The target was a terminase from a viral metagenome, possibly a single domain of it.

Target sequence: MTSLEPGIHIVSIMELKQVRKQSKKPVTVYFINRRKYFQPYPDTMKRYDNIYRRFSSKDPENRRRIAMDGSSYENMYRRKIMNTGRALAKMRTMAEKSREKPVYLVSENDFPDARIIKEIVEAQIGNEVW

Starting minibinder sequence: MEETLRRFERWVRSQPFVRAEVRAAALRRAEAAMAARDEAELRERLREVQRRFFDDLLAYLERRQ

All structures and changes in binding reported here were predicted by computation, and none was measured.

In the first round, following the binder swap Asp55Gly, the complex showed greatly impaired predicted binding. Asp55, in the binder's third helix, had formed a salt bridge with target Arg92, and the variant could not be placed reliably on the target. Glycine removes the charge and also tends to destabilize helices, so both effects may have contributed. The starting design remained the parent, meaning the best design so far, on which each new round was built.

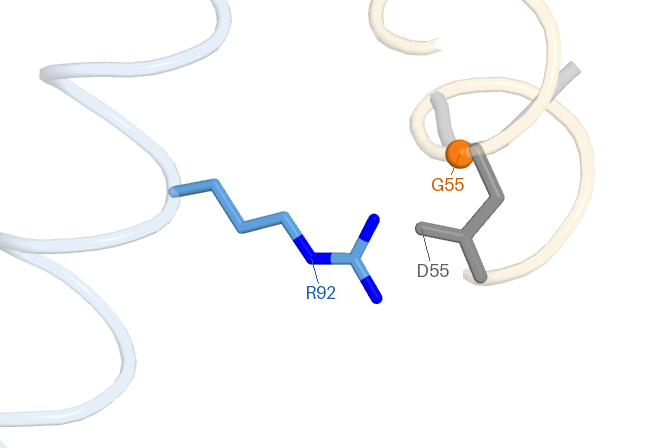
Asp55Gly is overlaid on the parent's pose near target Arg92, with the old side chain gray, the new one orange and target residues blue. The close-ups each come from a single predicted structure, whose polar contacts are dashed; some don't hold up in repeat predictions, and the text doesn't count them.

The Arg47Met variant performed worse than the parent in predicted binding. Arg47, also in the third helix, had rested against target Glu128 and formed a salt bridge with it, whereas the variant had no dependable binding pose. Methionine is long and flexible but uncharged, which suggested that the positive charge mattered here.

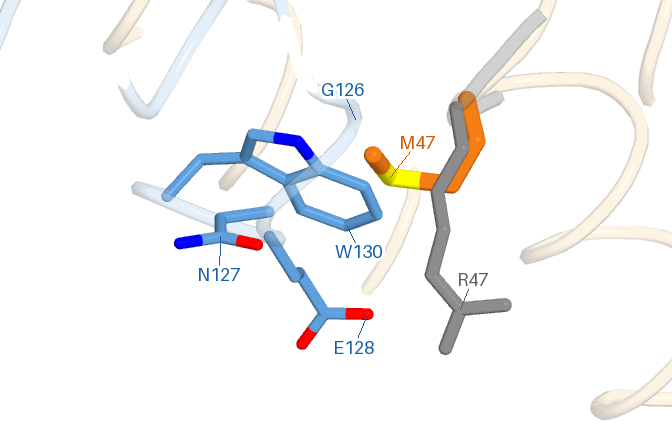
Arg47Met is shown with target Gly126, Asn127, Glu128 and Trp130.

Once Val22Ile was introduced, the binder was predicted to bind the target more tightly. Neither residue at this position in the second helix made lasting contact with the target, and elsewhere binder Leu58 lost its contact with target Gly85. The contacts did not explain the gain, although the larger side chain may have improved packing within the binder. This variant became the parent.

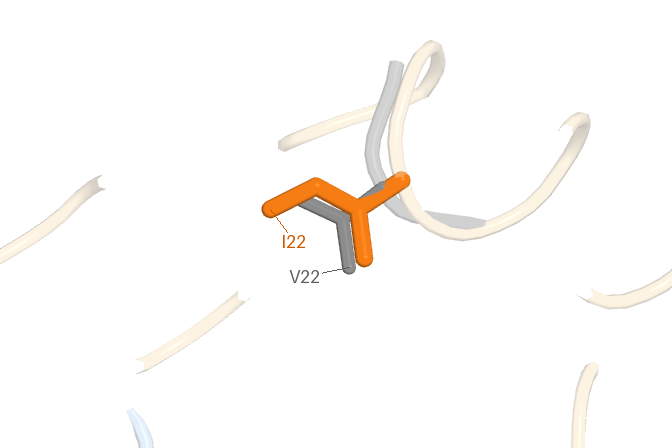
Val22Ile is shown in close-up, with no target residue near enough to be drawn.

With Arg64Leu in place, predicted binding was about the same as for the parent. Arg64, near the end of the third helix, had only grazed target Asn83, and leucine made no persistent contact. The position apparently contributed little in this design, and the swap was not kept.

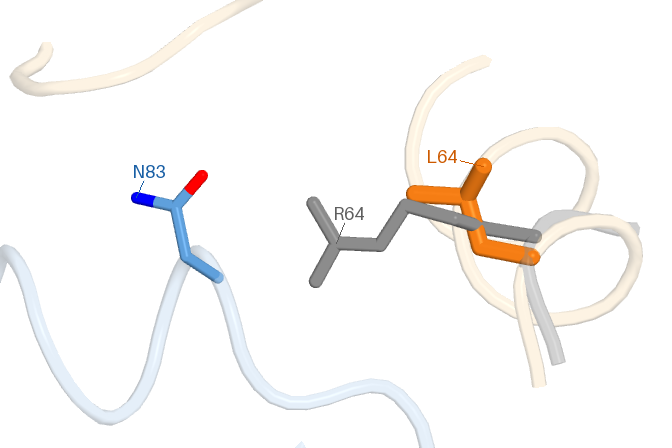
Arg64Leu is shown with target Asn83.

Following the combined swaps Phe8Tyr, Arg51Lys, Leu58Ala and Glu62Gln, the complex showed impaired predicted binding. In the first helix, Tyr8 lay against target Trp130 as phenylalanine had. In the third, Lys51 lost the arginine's contacts with target Ile125 and Gly126, and Gln62 lost a marginal contact with target Ala89. Leu58 had packed against target Leu88 and Ala89, but alanine scarcely reached Leu88.

Elsewhere, binder Thr4 and Pro16 lost contacts, while binder Trp11, Phe17 and Gln50 gained some. Reduced packing at positions 51 and 58 was a plausible cause, but no single swap could be held responsible, and none was retained.

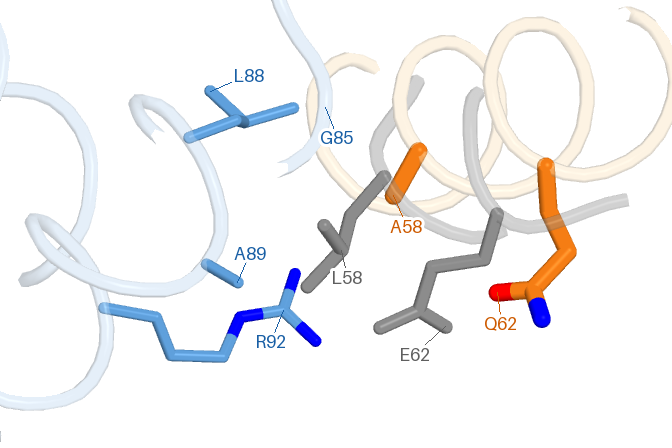
Leu58Ala and Glu62Gln are shown with target Gly85, Leu88, Ala89 and Arg92.

The Asp55Gln variant was computed to perform worse against the target than the parent. The salt bridge to target Arg92 disappeared, and glutamine formed no stable contact in its place. Because glutamine is polar and suits a helix, the result pointed to a need for the negative charge itself.

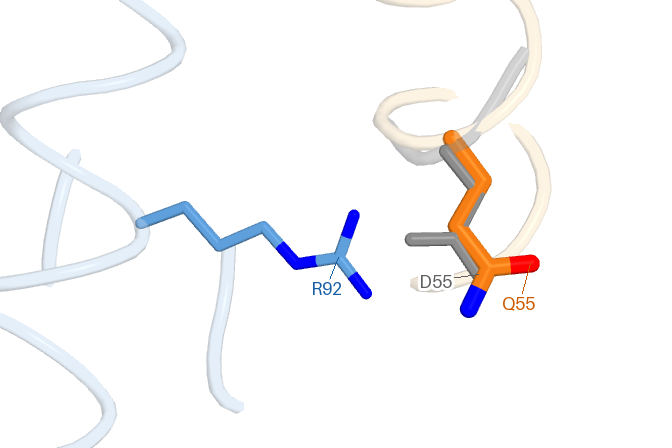
Asp55Gln is shown with target Arg92.

Once Phe54Asp was made, the binder was predicted to bind far more loosely. Phe54, in the third helix, had packed against target Met82, Ala123 and Gln124, and no convincing pose was found for the variant. Aspartate probably could not cover this largely nonpolar surface, and burying its charge there would be costly.

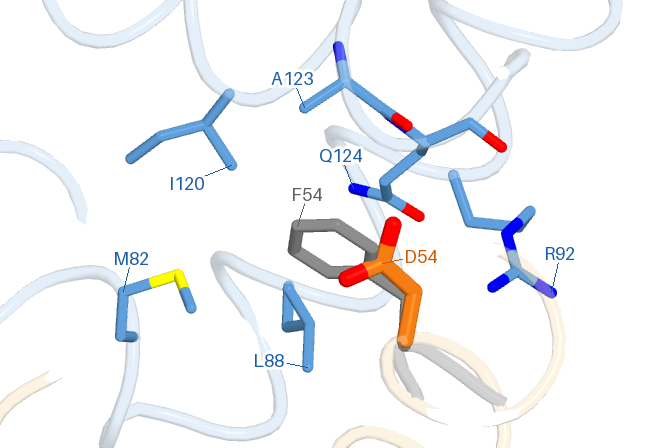
Phe54Asp is overlaid on the parent's pose with target Met82, Leu88, Arg92, Ile120, Ala123 and Gln124.

With Arg43Gln in place, modelled binding was weaker than for the parent. Arg43, in the third helix, had formed a salt bridge with target Glu128, whereas glutamine only brushed Glu128 and Trp130. Binder Arg47 also stopped packing against Glu128, and binder Gln50 lost its hydrogen bond to the backbone of target Ala123, although binder Phe17 gained contact with target Arg79. Together with Arg47Met, this suggested that Glu128 was best served by both arginines.

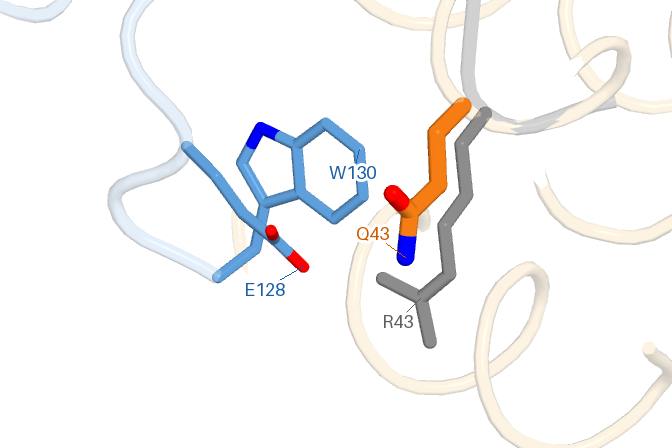
Arg43Gln is shown with target Glu128 and Trp130.

Following Asp55Trp, the complex showed impaired binding in the prediction. Tryptophan lay against target Arg92, as aromatic rings often do with arginine, but could not form a salt bridge. That contact apparently did not make up for the lost charge pairing, and the parent kept Asp55.

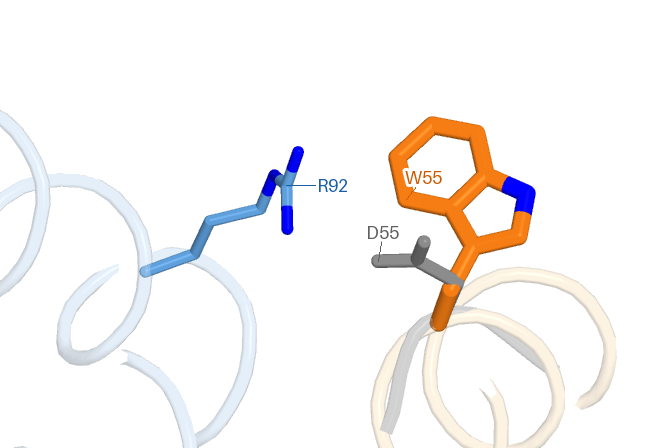
Asp55Trp is shown with target Arg92.

The Leu61Ile variant was predicted to perform worse than the parent. Leu61, late in the third helix, had sat against target Asn83 and Gly85, and the variant's placement on the target was uncertain. Isoleucine is the same size as leucine but branches next to the backbone, which may have suited both the helix and this close approach less well.

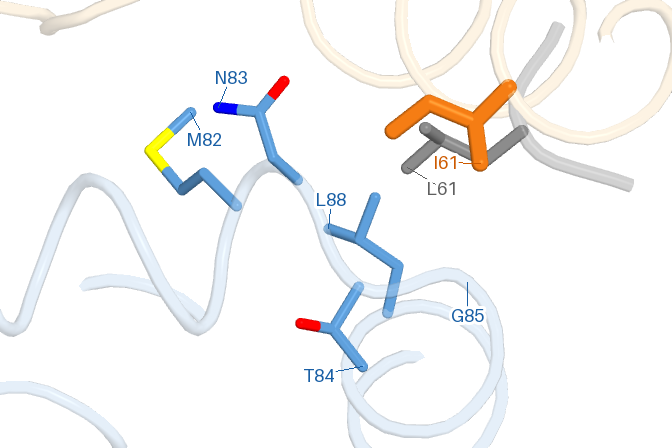
Leu61Ile is shown with target Met82, Asn83, Thr84, Gly85 and Leu88.

Once Gln15Met was introduced, the binder was expected to hold the target more tightly. Gln15, in the loop after the first helix, had made only glancing contact with target Met82, whereas methionine packed against it. Binder Phe17 gained contact with target Arg79, while binder Pro16 lost its contacts with target Arg78 and Arg79. A nonpolar partner for Met82 probably helped, though the rearranged loop contacts may also have contributed. The variant became the new parent.

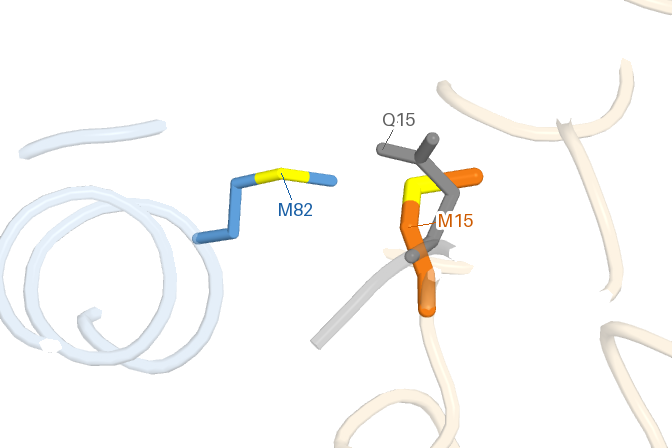
Gln15Met is shown with target Met82.

With Phe17Tyr, Asp55Glu, Leu57Gln and Glu62Arg in place together, predicted binding was stronger than for the parent. In the loop, Tyr17 kept the phenylalanine's contacts with target Arg79 and Met82, reached target Arg78, and formed a hydrogen bond through its backbone to target Asn83. In the third helix, Glu55 preserved the salt bridge to target Arg92 and also packed against it. Gln57 retained the leucine's contact with target Leu88 while adding hydrogen bonds to Asn83 and the Met82 backbone.

Arg62 traded a faint contact with target Ala89 for a potentially repulsive position near Arg92. Elsewhere, binder Arg43 gained packing against target Glu128, and binder Met15 lost contact with Met82. The added polar contacts may have outweighed these costs, but this round could not apportion the gain. All four swaps were carried forward.

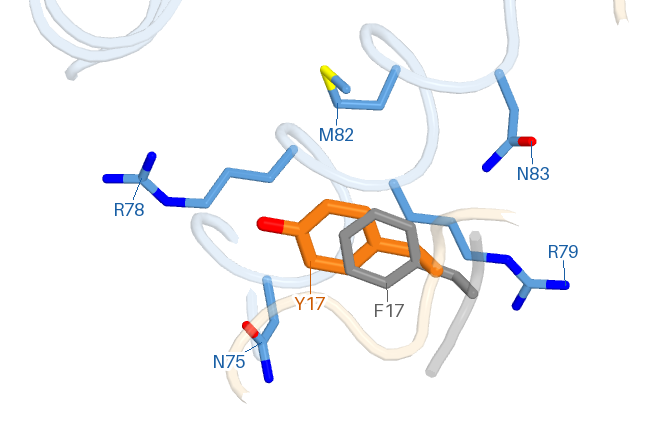
Phe17Tyr is shown with target Asn75, Arg78, Arg79, Met82 and Asn83.

Following the reversion Tyr17Phe, the complex showed impaired predicted binding. Phenylalanine touched only target Met82, losing the contacts with Arg78 and Arg79 and the hydrogen bond to Asn83, while binder Met15 returned to Met82. This isolated a benefit of tyrosine in this parent, so Tyr17 stayed. Since the lost bond involved the binder's backbone, the hydroxyl may have acted indirectly, by settling the ring and loop beside the target's arginines.

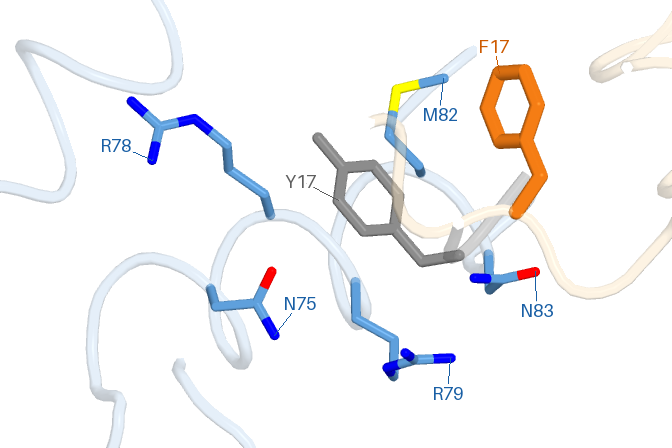
Tyr17Phe is shown with target Asn75, Arg78, Arg79, Met82 and Asn83.

The variant combining Arg7Glu, Gln50Val, Glu55Arg and Arg62Ile performed worse than the parent in predicted binding. Arg7, in the first helix, had lain against target Trp130, which glutamate hardly reached. Gln50 had hydrogen-bonded to Trp130 and to the backbone of target Ala123 and Asn127, whereas valine only packed against Trp130. Arg55 lost both the packing and the salt bridge with target Arg92. Ile62 removed a like charge near Arg92 but made no lasting contact.

Elsewhere, binder Val18 and Phe54 gained contacts, Thr4 and Trp11 lost some, and Arg43 shifted its packing from Glu128 to Trp130. The lost polar interactions at positions 50 and 55 offered a likely explanation, although the swaps were not separated. The parent was unchanged.

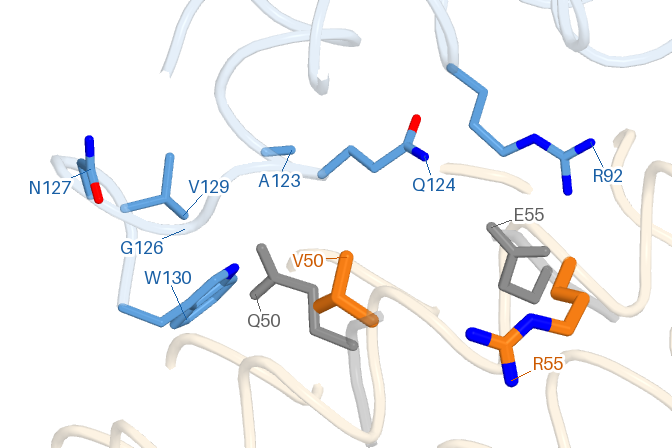
Gln50Val and Glu55Arg are shown with target Arg92, Ala123, Gln124, Gly126, Asn127, Val129 and Trp130.

Once Leu61Met was made, the binder was predicted to bind more loosely. Leucine had packed against target Asn83, Thr84 and Gly85, and methionine exchanged Thr84 for Leu88. Binder Gln57 lost its own contact with Leu88, and binder Arg64 lost a hydrogen bond to the Asn83 backbone that was present in this parent. Taken with Leu61Ile, this suggested that the site depended on leucine's shape as well as its nonpolar character.

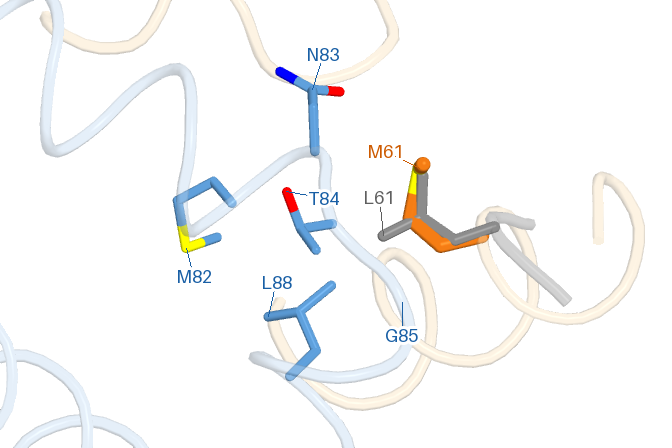
Leu61Met is shown with target Met82, Asn83, Thr84, Gly85 and Leu88.

With Arg7Gly, Tyr17Arg, Leu46Gln and Arg64Glu in place, predicted binding was far weaker than for the parent, and no trustworthy pose emerged. Arg7 and Leu46, from the first and third helices, had both packed against target Trp130. Tyr17 had contacted target Arg78, Arg79, Met82 and Asn83, and Arg64 had bonded to the Asn83 backbone. Poorer coverage of Trp130, a glycine within a helix and a positive charge beside the target's arginines could each have contributed, but their shares were unresolved. The variant was discarded.

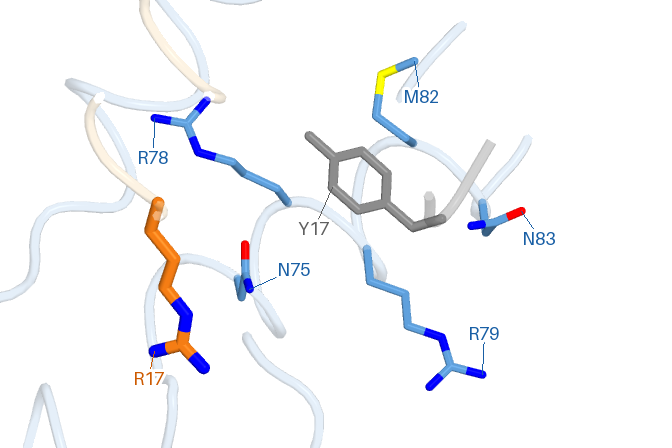
Tyr17Arg is overlaid on the parent's pose with target Asn75, Arg78, Arg79, Met82 and Asn83.

The best design overall came from the twelfth round and carried Gln15Met, Phe17Tyr, Val22Ile, Asp55Glu, Leu57Gln and Glu62Arg. Its predicted binding was far better than that of the starting design, and its interface was modelled with confidence.

Final sequence: MEETLRRFERWVRSMPYVRAEIRAAALRRAEAAMAARDEAELRERLREVQRRFFEDQLAYLRRRQ

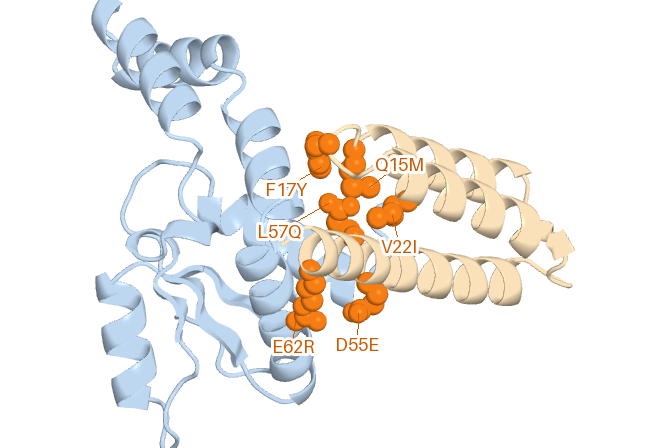
The final complex is shown with the target pale blue, the binder pale orange and the side chains that differ from the start as orange spheres.

For this target, the predictions favored an interface carried mainly by the binder's third helix, with arginines at 43 and 47 facing target Glu128 and an acidic residue at 55 facing target Arg92. Between these charged sites, they favored a large nonpolar side chain, phenylalanine, at 54 against target Met82, Ala123 and Gln124. Leucine was preferred at 61 over target Asn83 to Gly85, and tyrosine at 17 beside target Arg78 and Arg79. Ile22 and Met15 each helped when introduced, although neither contacted the target in the final model.

Other features of the best model were not tested singly. Binder Thr4, Arg7, Phe8, Trp11 and Leu46 surrounded target Trp130, and binder Leu58 covered target Leu88 and Ala89. Glutamines at 50 and 57 supplied hydrogen bonds, including to the target's backbone. Arg62 came with a favorable group of swaps, but its charge near Arg92 was not shown to help.

The predictions argued against neutralizing positions 43, 47 or 55, with glycine at 55 especially costly, and against burying an acid at 54. They also disfavored even conservative replacements of Leu61 or Tyr17.